# Fitting a helical minibinder to a LytTR regulator

How do you grip a surface that is both greasy and positively charged? This site, on a LytTR family transcriptional regulator, sets aromatic and aliphatic side chains among lysines and arginines. A binder has to cover the first kind without stranding the second away from water or a counter-charge.

The target sequence: MNDIIILSKSGRFISVKTINGEYILSDPLYQVEQKLNPTWFVKISQSEIVNLKYVKKWSFEGGGTIKIELINGIKSYTSRRYTKAIREILKGGKPLK

The starting design, a 74-residue minibinder: HQEEEEELALEMFEFIDFIADTIENFPDMEKEDALDSLYSLQREVAKIPYLSPSRRRYLRSRAMRLIRRVRARQ

Predicted structure:
């Protein structure tokens, strides 16, 4: 769990990229999400969950787009219109506003 | 409509506050990368249309405090 960088839904499977390699899960994303530490893992879209420990940097790209660069060189994007789903993950850990 | 813009501004406020939380709570980010992220955040805070003055002031103040803390790292 600590070595997971990003989980991505690809069709019926979940791609799990870690520091040491990647592998495939057949479980539904919501079941995997329930087992992840909500302090570290955040859902950034319907198909992607990022480990905040491995975010290298954040960039605001304009038009409400936010780029998330991960330490393994992967770049993922989320937007202000998707921020509602990200906030739902945070509600379990701390008050918003 | 203006209601939609105000709602989007609040969503961006909460997302920026969340990003500030991650930078504060995960100090393992390299100093230069953390500063680059905070500078990008500052520029975005200044640009958000329809964000209330009090929320804009809160985010600007938070960003400045974090920048100072990150710069103070050895």
């Amino acid at each position: 769990m600590n070595d997971i960088i990003i989980l991505s839904k690809s069709g019926r499977f979940i791609s799990v990229k870690t520091i040491n390699g990647e592998y495939i899960l057949s479980d539904p994303l919501y079941q995997v999400e329930q087992k992840l530490n909500p302090t570290w893992f955040v859902k950034i879209s319907q198909s992607e969950i990022v480990n905040l420990k491995y975010v290298k940097k954040w960039s605001f790209e304009g038009g409400g787009t936010i780029k998330i660069e991960l330490i393994n060189g992967i770049k993922s994007y989320t937007s202000r219109r998707y921020t509602k789903a990200i906030r739902e993950i945070l509600k379990g850990g701390k008050p918003l506003k | 409509h203006q209601e939609e813009e105000e709602e989007l501004a609040l969503e961006m406020f909460e997302f920026i506050d969340f990003i500030a939380d991650t930078i504060e709570n995960f100090p393992d980010m390299e100093k230069e990368d953390a500063l680059d992220s905070l500078y990008s955040l500052q520029r975005e805070v200044a640009k958000i249309p329809y964000l209330s003055p009090s929320r804009r002031r809160y985010l600007r103040s938070r960003a400045m405090r974090l920048i100072r803390r990150v710069r103070a790292r050895q």

The binder meets the target with two helices and the loop between them. Every structure and binding change below is computed, and none is measured.

## 1. Asp21Leu

Asp21Leu is predicted to yield a looser binder than the starting design. On the binder's first helix, Asp21 forms a salt bridge with the target's Lys94. Leucine instead rests against the target's Arg87, Leu90 and Lys91, and the binder repositions. The new packing apparently fails to repay the lost charge pair.

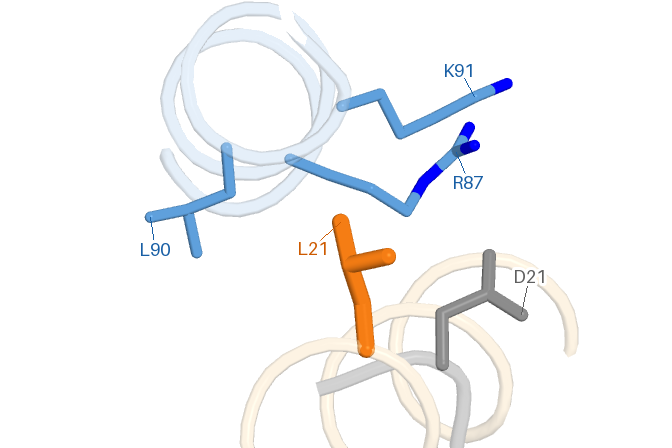
Asp21Leu near target Arg87, Leu90 and Lys91, with the old binder overlaid on the new pose: old side chain gray, new one orange, target residues blue. In every panel, a dashed line is a polar contact in that particular model; the text follows the consensus of the predictions, so the two can differ.

## 2. Phe18Ile

The binder with Phe18Ile is predicted to far outbind the starting design, and becomes the best design so far. The first-helix phenylalanine touches the target's Leu52, Ile86 and Leu90. Isoleucine keeps Ile86 and adds Trp58, Thr83 and Arg87. The smaller, branched side chain may let the helix seat better: the binder settles differently, bringing its Leu8 and Glu11 onto the target's Phe60.

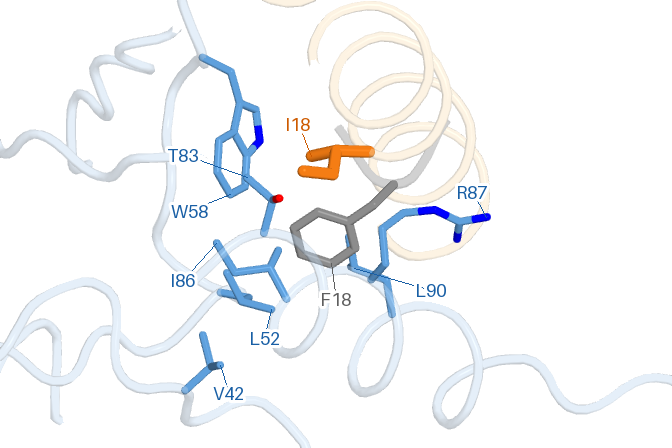
Phe18Ile among target Leu52, Trp58, Thr83, Ile86, Arg87 and Leu90.

## 3. Asp17Val

Introducing Asp17Val is expected to lower binding sharply. Both side chains lie against the target's Arg87, but only aspartate can form a salt bridge with it. That suggests the charge matters at this first-helix position, and contact alone is not enough.

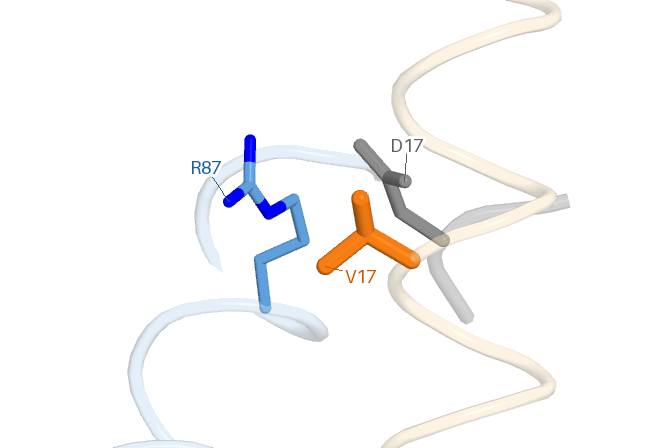
Asp17Val beside target Arg87.

## 4. Glu7Met/Asp33Asn

Glu7Met/Asp33Asn yields a much looser binder in the model. Glu7 only grazes the target's Arg80, and methionine finds no lasting partner. On the second helix, neutral Asn33 still touches the target's Lys56 but gives up aspartate's salt bridge to it and the contact with Lys57. The binder moves, and either lost charge could contribute.

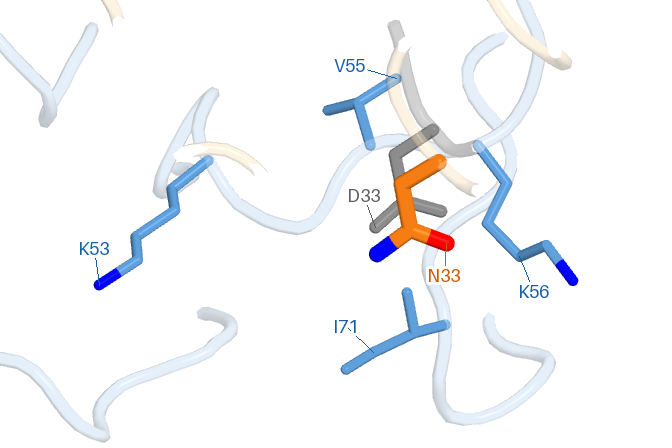
Asp33Asn near target Lys53, Val55 and Lys56, with the old binder overlaid on the new pose.

## 5. Glu24Asp

The binder with Glu24Asp is predicted to roughly match the best design so far, and the mutation is not kept. Glu24, late in the first helix, pairs with the target's Lys94, while the shorter aspartate makes no stable contact. This salt bridge seems dispensable here.

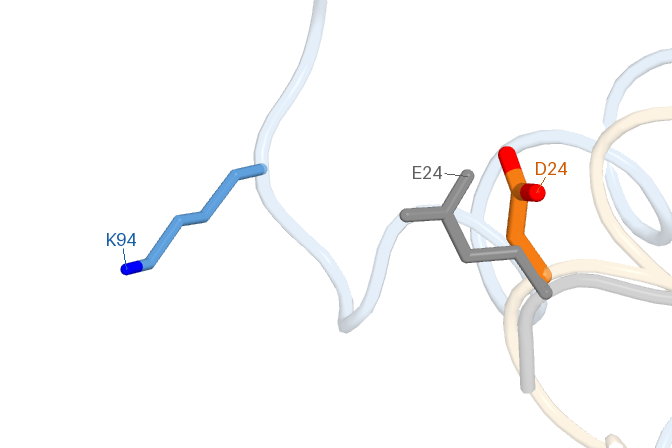
Glu24Asp and target Lys94.

## 6. Glu44Asp

Introducing Glu44Asp should, by the calculation, lower binding greatly. From the second helix, Glu44 lies along the target's Phe60 and Glu61. Aspartate touches Ser59 and Phe60 and hydrogen-bonds to the Phe60 backbone, but the binder shifts and its Leu8 and Glu11 leave that ring. The charge is unchanged, so side-chain length probably matters.

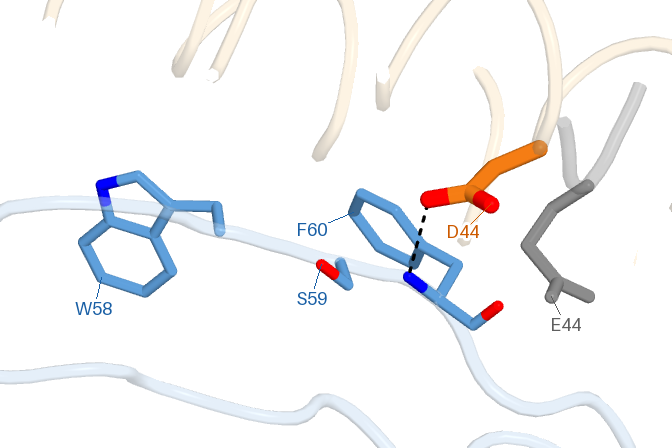
Glu44Asp by target Trp58, Ser59 and Phe60, with the old binder overlaid on the new pose.

## 7. Glu14Asp/Ser40Thr

Glu14Asp/Ser40Thr gives a far looser predicted binder. Beforehand, Glu14 forms a salt bridge with the target's Arg87, and Ser40, on the second helix, hydrogen-bonds to the backbone of the target's Phe60. The variant cannot be placed reliably, so shorter reach at 14 and crowding at 40 are only guesses.

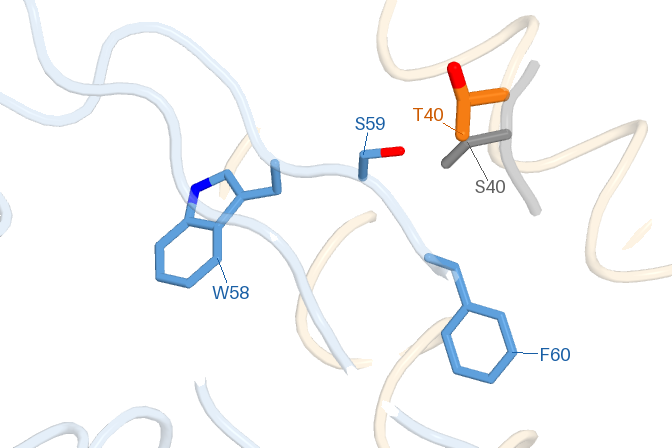
Ser40Thr near target Trp58, Ser59 and Phe60, with the variant overlaid on the earlier pose.

## 8. Asp33Tyr/Glu44Leu

The binder with Asp33Tyr/Glu44Leu is expected to badly underperform the best design so far. It removes the acid paired with the target's Lys56 and the one lying across Phe60 and Glu61. The model finds no convincing arrangement, leaving the new contacts unknown.

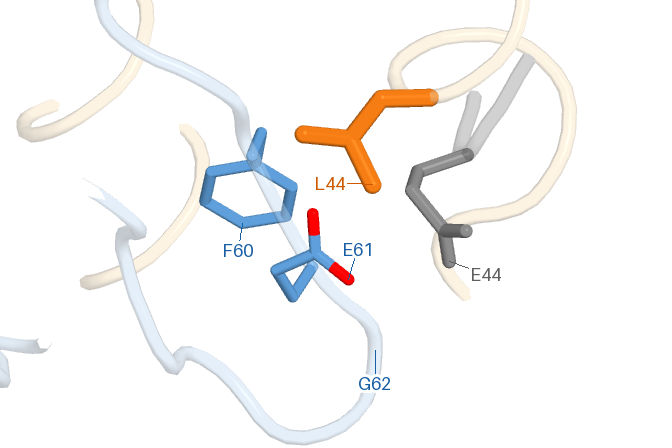
Glu44Leu near target Phe60, Glu61 and Gly62, with the variant overlaid on the earlier pose.

## 9. Leu8Ile/Asp36Leu

Introducing Leu8Ile/Asp36Leu is predicted to lower binding steeply. As the binder shifts, its residue 8 moves from the target's Phe60 to Arg80. On the second helix, Leu36 touches the target's Lys57 but cannot keep aspartate's salt bridge. Both the lost ring contact and the lost charge pair are plausible costs.

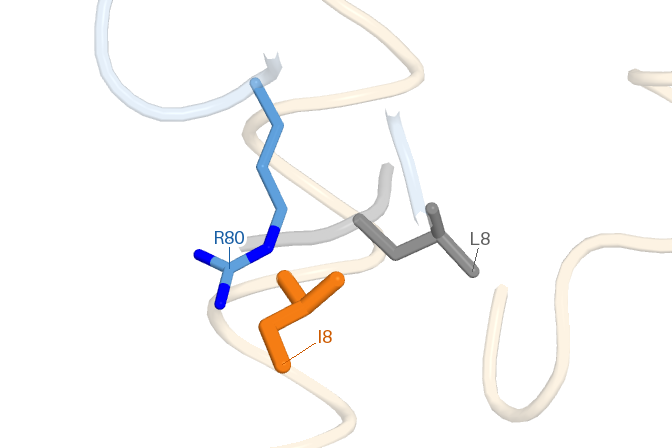
Leu8Ile beside target Arg80, with the old binder overlaid on the new pose.

## 10. Phe26Tyr/Glu44Leu

Phe26Tyr/Glu44Leu yields a much weaker binder, as modelled. The loop's Phe26 nestles against the target's Trp40, Leu52 and Lys53, and tyrosine adds a hydroxyl to that ring. No dependable placement emerges. Glu44Leu, beside the target's Phe60, is shared with variant 8, making it a suspect, though it is never tested alone.

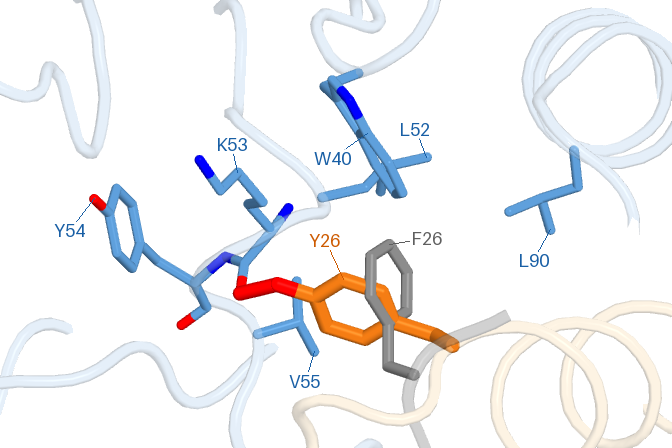
Phe26Tyr among target Trp40, Leu52, Lys53 and Leu90.

## 11. Phe15Leu

The binder with Phe15Leu is predicted to underperform the best design so far. From the first helix, Phe15 spans the target's Trp58, Ser59, Phe60 and Ile66. Leucine retains Ile66 but turns to Thr83 and Arg87 as the binder moves. It seems to surrender the aromatic contacts without an adequate replacement.

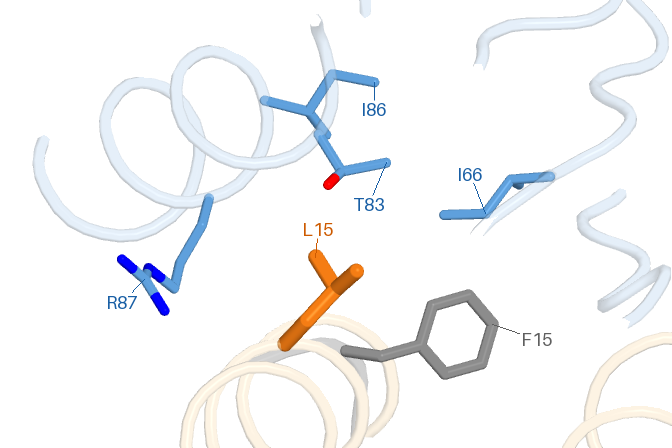
Phe15Leu near target Ile66, Thr83, Ile86 and Arg87, with the old binder overlaid on the new pose.

## 12. Glu24Pro/Leu41Trp

Introducing Glu24Pro/Leu41Trp lowers computed binding considerably. Proline drops the salt bridge to the target's Lys94, which variant 5 loses harmlessly, but it may also disturb the helix. Trp41, on the second helix, meets the target's Phe60 as leucine does. Its bulk may explain why the binder's Leu8, Glu11 and Met12 leave that ring.

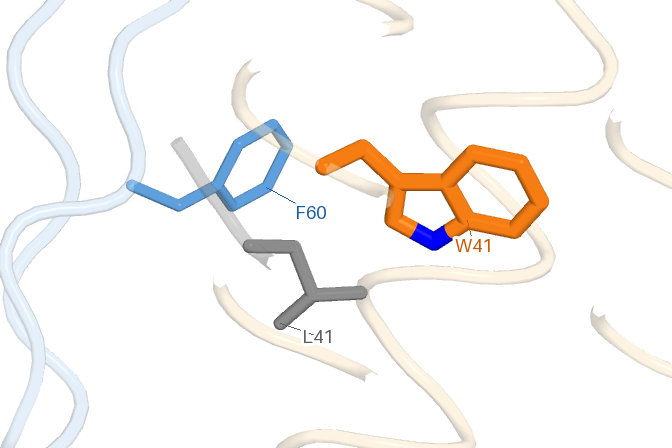
Leu41Trp against target Phe60.

## 13. Glu11Gln/Ser40Asn

Glu11Gln/Ser40Asn is predicted to yield a far looser binder. Glutamine removes the charge that Glu11 pairs with the target's Arg80, while asparagine enlarges the serine bonded to the target's Phe60 backbone. The modelled complex is too uncertain to show which matters.

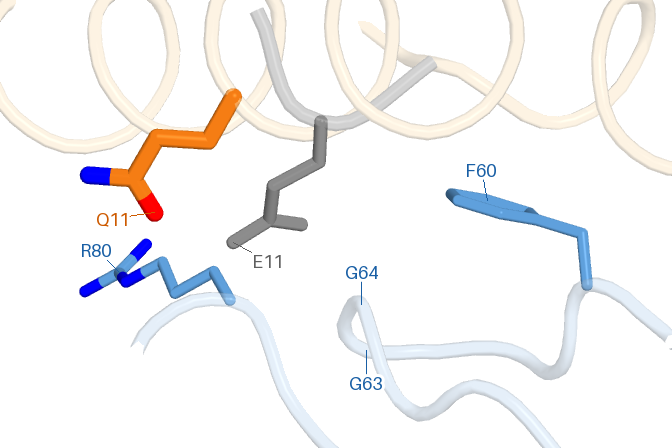
Glu11Gln near target Phe60, Gly64 and Arg80, with the variant overlaid on the earlier pose.

## 14. Met12Phe/Ser40Asp

The binder with Met12Phe/Ser40Asp falls far short of the best design so far in the prediction. Residue 12 touches the target's Phe60 either way. Asp40 abandons serine's backbone hydrogen bond and lies against the target's Lys57, while the binder's Asp33 and Asp36 lose their salt bridges. An extra acid may upset that arrangement, though it is not tested alone.

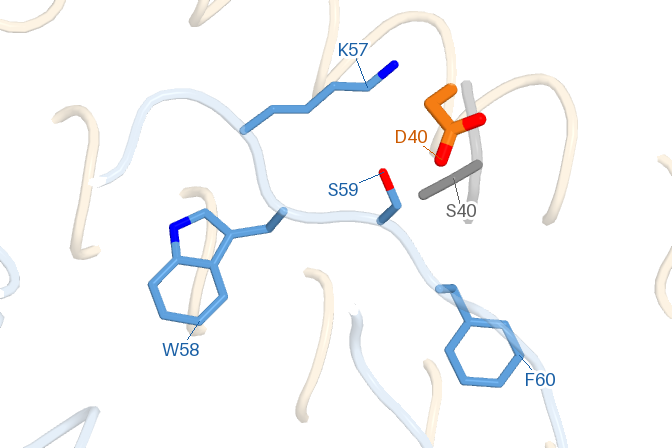
Met12Phe's partner mutation, Ser40Asp, by target Lys57, Trp58, Ser59 and Phe60.

## 15. Glu7Arg

Introducing Glu7Arg is expected to lower binding. Glu7 just brushes the target's Arg80, and arginine makes no persistent contact. More distant interactions also go, including the salt bridge from binder Asp33 to target Lys56. Repulsion from this basic surface is plausible, but the local contacts explain little.

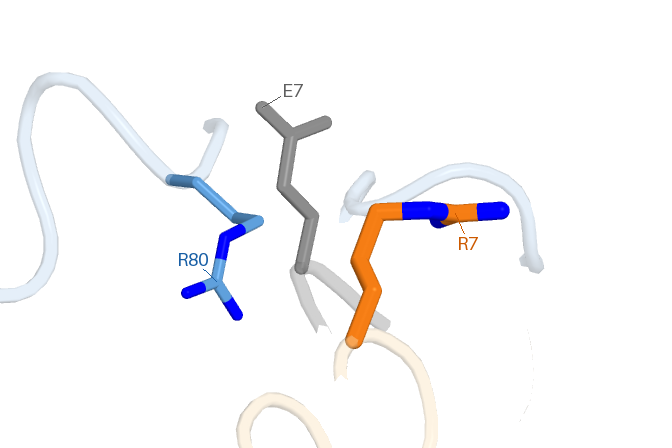
Glu7Arg near target Arg80.

## 16. Phe15Ser/Asn25Ala

Phe15Ser/Asn25Ala yields a tighter predicted binder and becomes the best design so far. Ser15 gives up phenylalanine's contacts and hydrogen-bonds to the target's Thr83 and the backbone of Arg80. Ala25, ending the first helix, loses asparagine's contact with the target's Trp40 and its hydrogen bond to the Leu90 backbone.

The binder resettles, with its Ile16 on the target's Phe60 and its Met12 against Gly64. Serine's hydrogen bonds may supply what leucine's side chain cannot, but neither mutation can be credited alone.

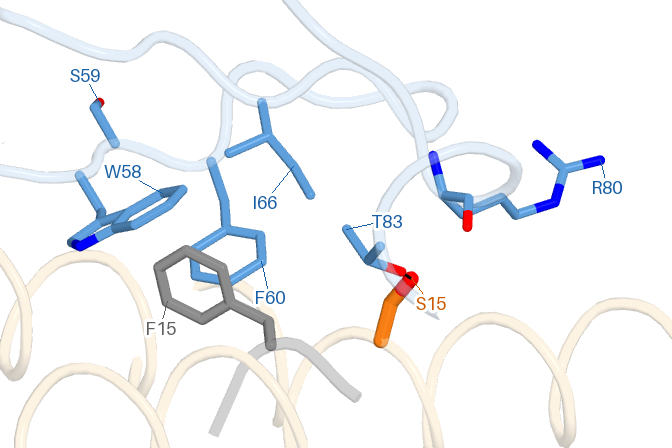
Phe15Ser among target Trp58, Phe60, Ile66, Arg80 and Thr83.

## 17. Asp17Glu/Glu44Ser

The binder with Asp17Glu/Glu44Ser is predicted to greatly underperform the best design so far. Glu17 keeps the charge but loses the salt bridge to the target's Arg87, while Ser44 still touches the target's Phe60. The binder's Ser15 also lets go of the target's Arg80, hinting that these polar contacts need precise geometry.

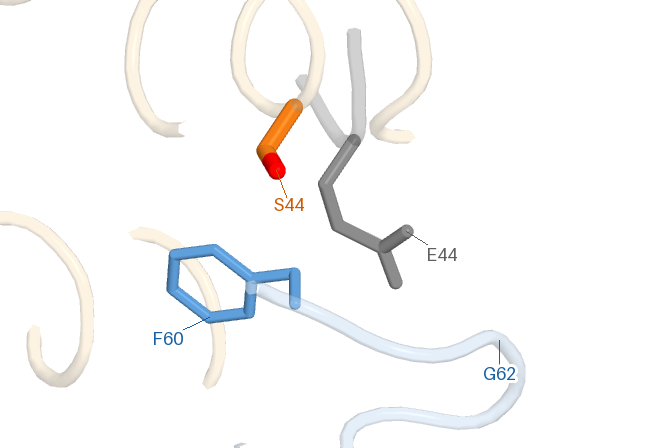
Glu44Ser near target Phe60 and Gly62.

## 18. Asp17Glu/Asp21Leu

Introducing Asp17Glu/Asp21Leu is expected to lower binding severely. Both aspartates pair with the target's Arg87 beforehand. This time Glu17 keeps its bridge, while Leu21 trades its own for packing against the target's Arg87, Leu90 and Lys91. That echoes variant 1, although the binder's Ser15 losing the target's Arg80 may also contribute.

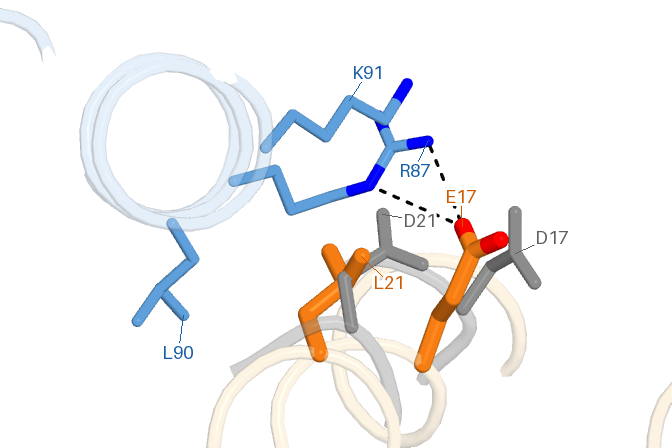
Asp17Glu and Asp21Leu by target Arg87, Leu90 and Lys91.

## 19. Glu11Asp/Met29Tyr

Glu11Asp/Met29Tyr yields a far looser binder in the model. Asp11 preserves the salt bridge to the target's Arg80, and in the loop Tyr29 leans on the target's Lys56, which methionine only skims. Yet the binder's Leu8 loses its contact with Arg80, and Ser15 its hydrogen bond there. A shorter acid might pull that region out of line, but the tyrosine could also be responsible.

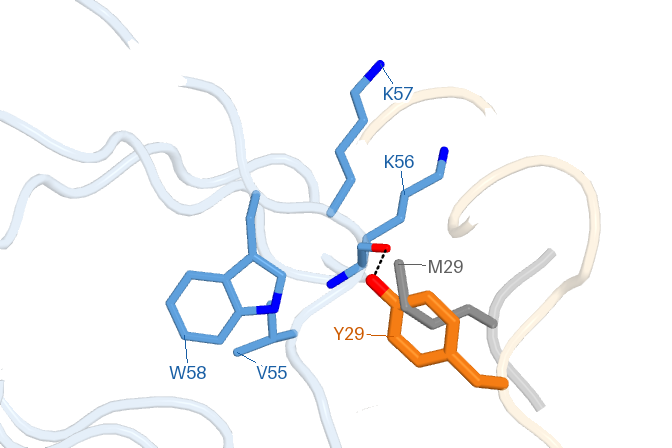
Met29Tyr alongside target Val55, Lys56, Lys57 and Trp58.

## The final design

The best design overall is variant 16, carrying Phe15Ser/Phe18Ile/Asn25Ala. It is predicted to bind far better than the start, with a confidently modelled interface.

Its sequence: HQEEEEELALEMFESIDIIADTIEAFPDMEKEDALDSLYSLQREVAKIPYLSPSRRRYLRSRAMRLIRRVRARQ

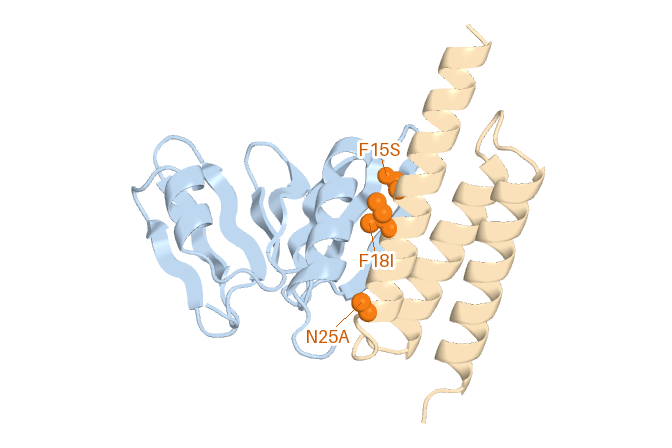
The whole final complex, with the target pale blue, the binder pale orange and the side chains that differ from the start as orange spheres.

## What this target wants

The predictions favor a hydrophobic center of moderate bulk. Binder Ile18, the one gain traceable to a single mutation, fits against the target's Thr83, Ile86 and Arg87. Binder Ile16, Ile19, Ile23 and Leu41 cover the target's Trp58 and Phe60, and Phe26 lies against its Trp40 and Leu52.

Around that center they favor acids. Binder Glu14, Asp17 and Asp21 surround the target's Arg87, Glu11 pairs with its Arg80, and Asp36 with its Lys57. Small hydroxyl side chains supply hydrogen bonds, from binder Ser37 and Ser40 to the target's strand backbone, and from Ser15, introduced together with Ala25, to the target's Arg80 and Thr83.

The predictions disfavor hydrophobic replacements for binder Asp17 or Asp21, a positive charge at 7, and a shorter acid at 44. Every variant altering Ser40 also fares poorly, though always alongside another mutation. Keeping the charge is no guarantee of keeping predicted affinity: trimming glutamate to aspartate is tolerated at binder position 24, but costly at 44.